Redesigning a small helical binder for the arsenic metallochaperone ArsD

The target is ArsD from Bacillaceae, an arsenite efflux transporter metallochaperone: a protein that passes trivalent arsenic to the pump that expels it from the cell. The chain used here may be only one domain of the protein. The binder is a minibinder of 90 residues. All the structures and outcomes below are computed, not measured: each verdict on binding rests on how a structure prediction model judged the interface, and whether any of these designs really binds is unknown.

Target sequence: MPKIEIFDPALCCSTGVCGPDVDPELTRFAKLHVELQRAGVDASRYNLSQEPGPFVENPEVGAIINEDLSLLPLTAIDGKVVKKGAYPTEAELMDWLQLDEGALRPKQPKNAINLL

Starting binder sequence: SPEMRRPMRKMREWLGIIRRNARRQRLSPEDRRFLERMERAAQRALAEGHADAEAFEREFGAYARRRPSELVRNGYHAMAALFREMQAAQ

The site on the target combines a greasy patch with a polar, mostly acidic rim. L48, P52, F55, V56, I65 and L69 supply the greasy surface, while E57, E67 and D68 supply negative charge. P9, A10, L48, S49, Q50 and D68 lie in loops, and most of the rest of the site is helical. Loops often leave backbone groups free to hydrogen-bond with a partner's side chains.

The starting binder meets this site with two of its helices. On helix 1, W14 sits in the middle of the greasy patch, touching all six of those residues, and its side chain also hydrogen-bonds to the backbone of the target's P52. Around it, R6 and K10 form salt bridges with E57, and N21 and R24 hydrogen-bond to the backbone around I65 to L69. On helix 4, N74, H77, A78, A81, L82 and R84 cover the loops and P52. Each design below changes the template, meaning the best design so far, which at first is the starting binder.

The first design carries N74->Q, on helix 4. The mutation is predicted to be strongly harmful, so the template stays as it was. N74 hydrogen-bonds to the backbone of the target's A10 and rests against L48 and L69. Q74 keeps the A10 hydrogen bond and the L69 contact but trades L48 for P9. The larger change is that the whole binder shifts: R6 loses its salt bridge with E57, K10 moves from G53 to P52, and W14's hydrogen bond passes from the backbone of P52 to that of L48. The displaced pose, more than any lost contact at position 74, is the likelier source of the trouble.

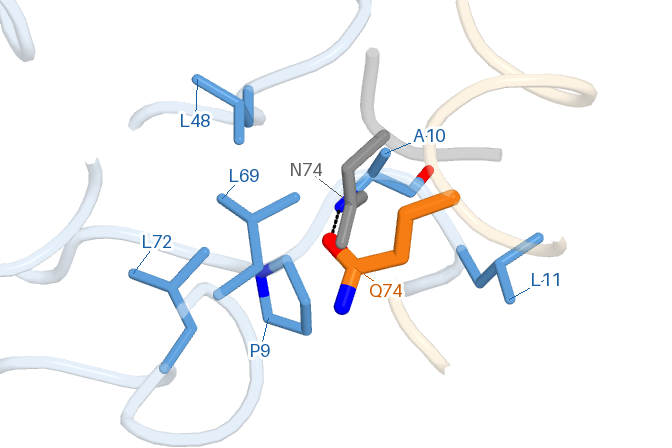
Close-up of N74->Q beside target residues P9, A10, L11, L48, L69 and L72, with the old side chain gray, the new one orange and the target's residues blue. Dashes in these pictures mark polar contacts in a single prediction; a bond that most other predictions lack is treated as absent in the text.

Next comes A78->H, also on helix 4. It is predicted to be strongly harmful, and the template keeps its alanine. A78 is a small residue lying against the target's L48. With histidine there, the model settles on no placement it trusts, so there are no new contacts to read. Histidine is much larger than alanine and also polar, and a tight, greasy spot beside L48 may have no room for it.

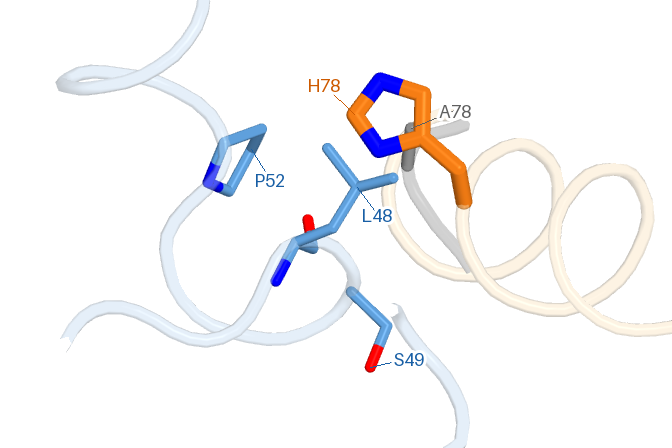
Close-up of A78->H beside target residues L48, S49 and P52.

N74->Y returns to the position facing A10, L48 and L69. This mutation, too, is predicted to be strongly harmful, and N74 stays. Again the model offers no trustworthy placement, so the fate of the A10 hydrogen bond cannot be read. Tyrosine is far bulkier than asparagine, and its size is a plausible reason for the failure.

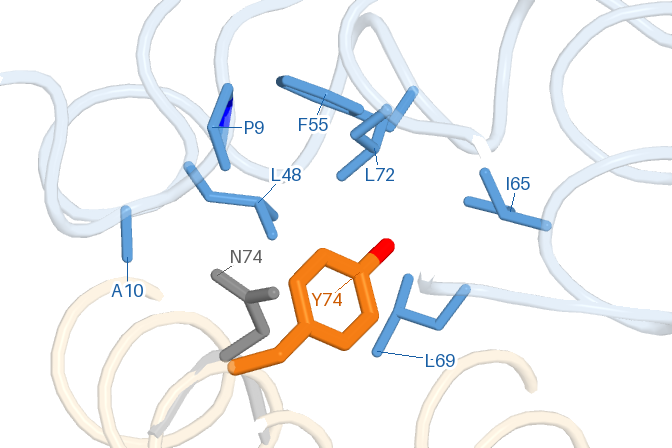
Close-up of N74->Y, the variant laid onto the earlier design's pose, beside target residues P9, A10, L48, F55, I65, L69 and L72.

The next design tests L82->V, further along helix 4, and the change is predicted to be harmless. With no gain to justify it, the template is unchanged. L82 rests against the target's P52, and so does V82. Both side chains are greasy, so the slightly smaller one probably does the same job.

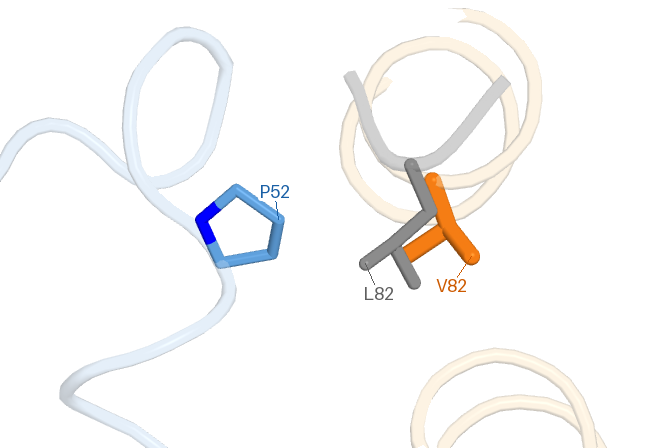
Close-up of L82->V beside target residue P52.

A42->S lies on helix 2, away from the interface. It is predicted to be helpful, and S42 joins the template. Neither the alanine nor the serine has a steady contact with the target. The one difference recorded at the interface is on the binder's R73, whose side chain gains a hydrogen bond to the backbone of the target's A10. That may contribute, but the contacts do not really explain the gain.

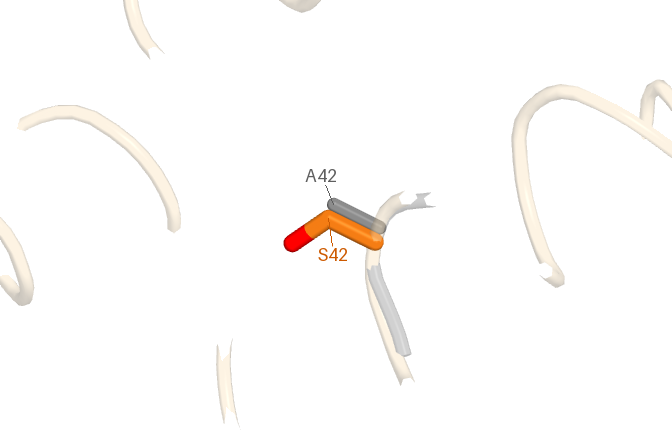
Close-up of A42->S, which has no target residue near enough to be drawn.

K10->Y is on helix 1, at the edge of the site near E57. The mutation is predicted to be helpful, and Y10 joins S42 in the template. K10 touches the target's G53 and V56 and forms a salt bridge with E57. Y10 touches the same two residues, and it both packs against E57 and hydrogen-bonds to it. The salt bridges around E57 also rearrange, with R9 gaining one as R6 loses its own. One possible reason for the gain is charge: position 10 has several arginines as neighbors, and removing the lysine eases the crowding of positive charge.

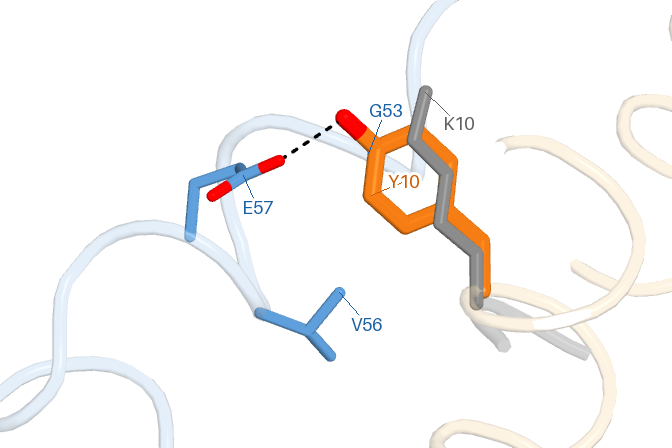
Close-up of K10->Y beside target residues G53, V56 and E57.

With R6->S, the design alters the arginine that has just let go of E57. The change is predicted to be harmless, and R6 is retained. In the current template R6 has no steady contact with the target, and S6 has none either. Little is lost at the interface, which fits the flat result.

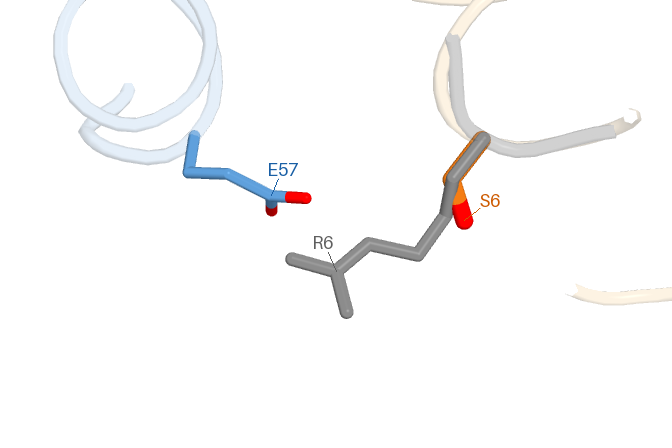
Close-up of R6->S beside target residue E57.

N74->Q now gets a second hearing, this time in a template that carries S42 and Y10. Here it is predicted to be harmless, though N74 stays in place. Q74 keeps the hydrogen bond to the backbone of the target's A10 and the contact with L48, and swaps L69 for P9. No shift of the whole binder accompanies it this time, which supports the idea that the earlier harm came from the displaced pose and not from glutamine itself.

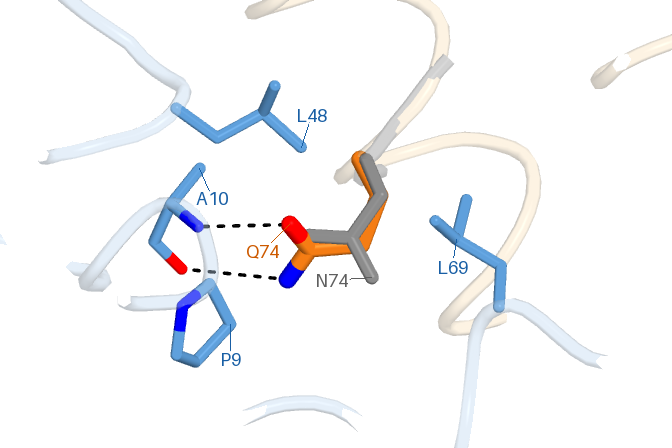
Close-up of N74->Q in the updated template, beside target residues P9, A10, L48 and L69.

R24->P falls at the far end of helix 1's contact surface. The mutation is predicted to be harmless, and the template keeps R24. The arginine packs against the target's E67 and hydrogen-bonds to its backbone, whereas P24 has no steady contact at all. The predicted interface apparently does not depend on this arm. Proline often disturbs a helix, however, so a harmless verdict here deserves some caution.

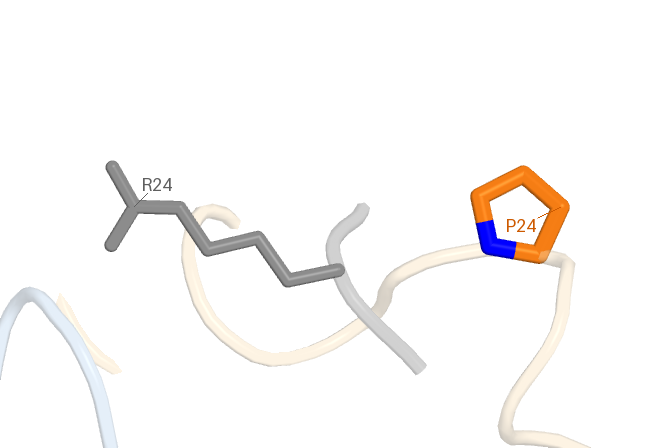
Close-up of R24->P, the old binder laid onto the new pose, with no target residue near enough to be drawn.

In A81->V, a small helix 4 residue facing Q50 and P52 grows slightly. This is predicted to be harmless, and A81 remains. V81 keeps both contacts and adds the target's S49, but R84 loses its hydrogen bond to the backbone of that same S49. A little more packing and one hydrogen bond fewer may roughly cancel.

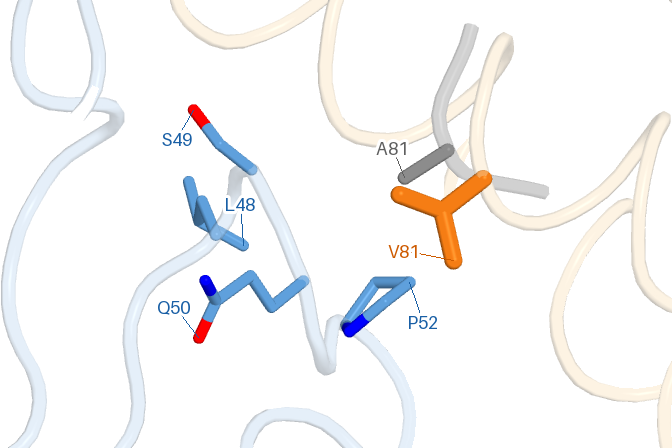
Close-up of A81->V beside target residues L48, S49, Q50 and P52.

A78->M revisits the alanine against L48. The mutation is predicted to be strongly harmful, and A78 stays. On paper the contacts improve, since M78 still touches the target's L48 and adds P52. The contact list therefore does not explain the result. Size may: methionine, like histidine, is much longer than alanine, and the close approach of helix 4 may not allow for it.

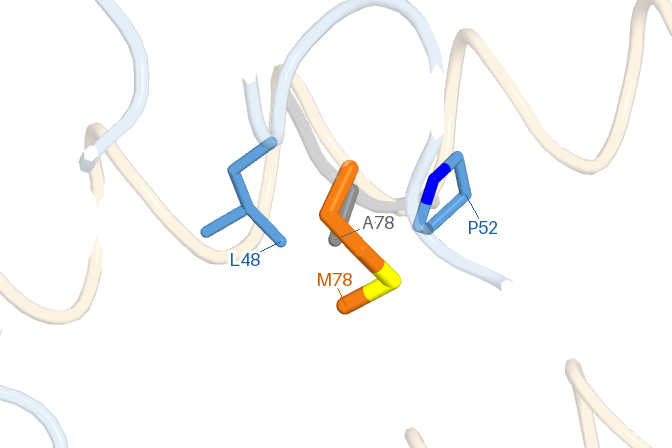
Close-up of A78->M beside target residues L48 and P52.

R9->F removes the arginine that pairs with E57. It is predicted to be harmless, and R9 is kept. The salt bridge disappears, and F9 finds no steady contact to replace it. Salt bridges at a water-exposed rim often add little, which may be the case here.

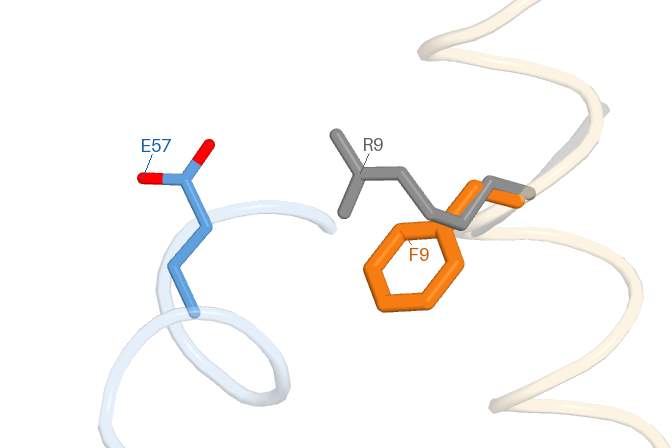
Close-up of R9->F beside target residue E57.

A78->V tries a compact greasy residue beside L48. The prediction is that it is harmless, and the template still holds A78. V78 touches the target's L48 and P52, the same pair that methionine reaches, while N21 on helix 1 loses its hydrogen bond to the backbone of N66. Set beside histidine and methionine, valine suggests that this position accepts a modest increase in size but not a long side chain.

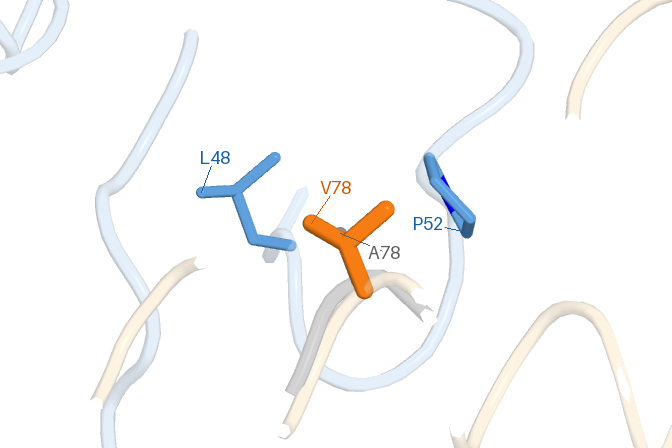
Close-up of A78->V beside target residues L48 and P52.

N74->D exchanges a neutral side chain for a negatively charged one of nearly the same size. The mutation is predicted to be harmless, and N74 remains. Every contact is preserved: the hydrogen bond to the backbone of the target's A10 and the packing against L48 and L69. The close match in size and shape probably explains why so little changes.

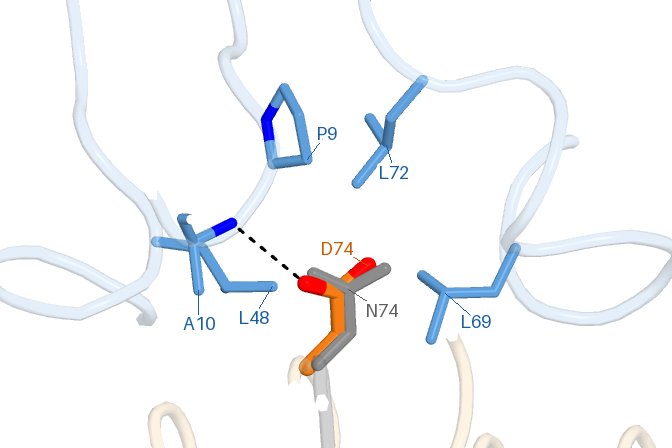
Close-up of N74->D beside target residues P9, A10, L48, L69 and L72.

E85->D shortens an acidic residue near the end of helix 4's contact surface. It is predicted to be harmless, with E85 kept. The glutamate only grazes the target's Q50 and P52, and the shorter aspartate has no steady contact. The charge is the same and there was little contact to lose.

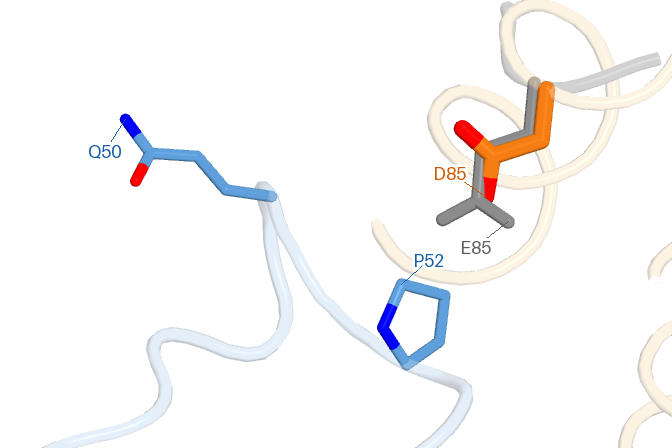
Close-up of E85->D beside target residues Q50 and P52.

Y10->D replaces the tyrosine adopted earlier. Perhaps surprisingly, it is predicted to be harmless, and Y10 stays. D10 keeps only the contact with the target's V56, gives up G53 and the hydrogen bond to E57, and brings a negative charge close to that glutamate. The contacts suggest a loss that the prediction does not show. Tyrosine's own contacts may therefore matter less than the absence of lysine's positive charge, which both residues share.

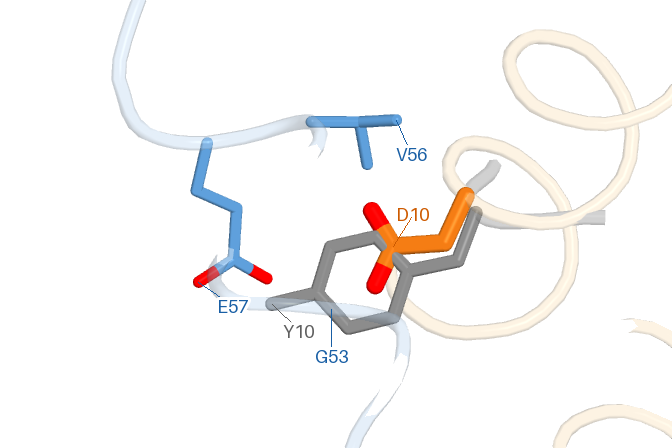
Close-up of Y10->D beside target residues G53, V56 and E57.

W14->Y changes the residue at the center of the greasy patch. The mutation is predicted to be harmless, and W14 is retained. Y14 still packs on the target's L48, P52 and V56 and still hydrogen-bonds to the backbone of P52, but it loses F55, I65 and L69. A smaller aromatic ring covers less surface, yet what it keeps may be enough.

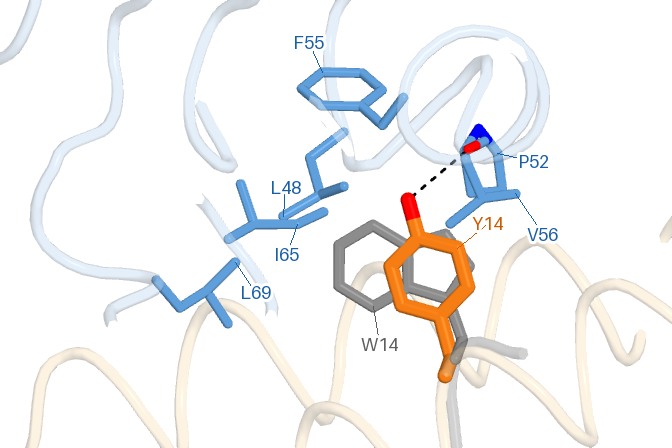
Close-up of W14->Y beside target residues L48, P52, F55, V56, I65 and L69.

N74->R puts a long, positively charged side chain opposite the loops. This is predicted to be harmless, and the template keeps N74. R74 gives up the hydrogen bond to the backbone of the target's A10 but makes one to the backbone of L69, and it packs on L48, L69 and L72. One backbone partner replaces another, which may be why the prediction hardly moves.

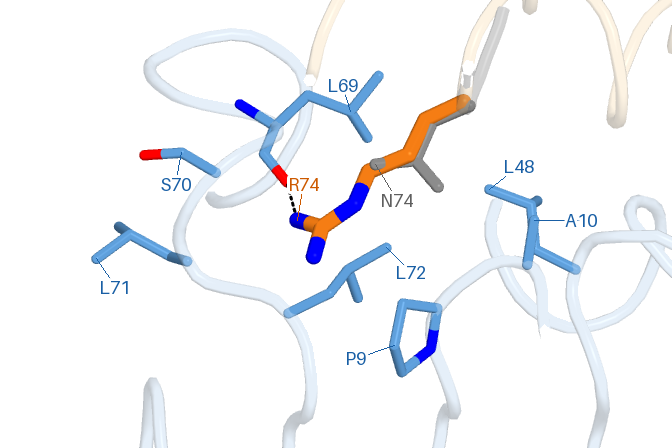
Close-up of N74->R beside target residues P9, A10, L48, L69, S70, L71 and L72.

The best design overall is thus the starting binder with K10->Y/A42->S, and its predicted binding is far better than that of the start.

Final binder sequence: SPEMRRPMRYMREWLGIIRRNARRQRLSPEDRRFLERMERASQRALAEGHADAEAFEREFGAYARRRPSELVRNGYHAMAALFREMQAAQ

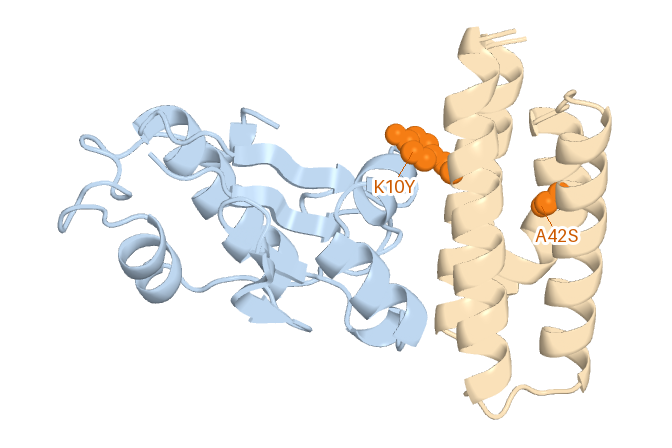
The whole final complex, with the target pale blue, the binder pale orange, and the side chains that differ from the start shown as orange spheres.

Taken together, the predictions favor a binder that lays two helices across this site, with an aromatic residue at position 14 over the greasy patch. Tryptophan covers the most surface and tyrosine is tolerated; nothing non-aromatic was tried there. Position 78, against L48, calls for a small side chain: alanine or valine, not methionine or histidine, although histidine was tried only in the starting binder. Position 82 needs a modest greasy residue against P52, and position 81 accepts alanine or valine.

Position 74 suits a polar side chain that can hydrogen-bond to the target's loop backbone. Asparagine, aspartate, glutamine and arginine all serve in the improved template, but glutamine was harmful in the original one, so the verdict depends on the rest of the binder. Tyrosine also failed there and was never retried.

Near E57, replacing lysine 10 is favored, with tyrosine or aspartate predicted to do about equally well. No single contact with E57 looks essential, since R6, R9 and Y10 can each be changed without predicted harm, but losing them all at once is untested. R24 also appears dispensable. Finally, the gain from S42 is a reminder that a residue far from the target can matter for reasons the contacts do not reveal.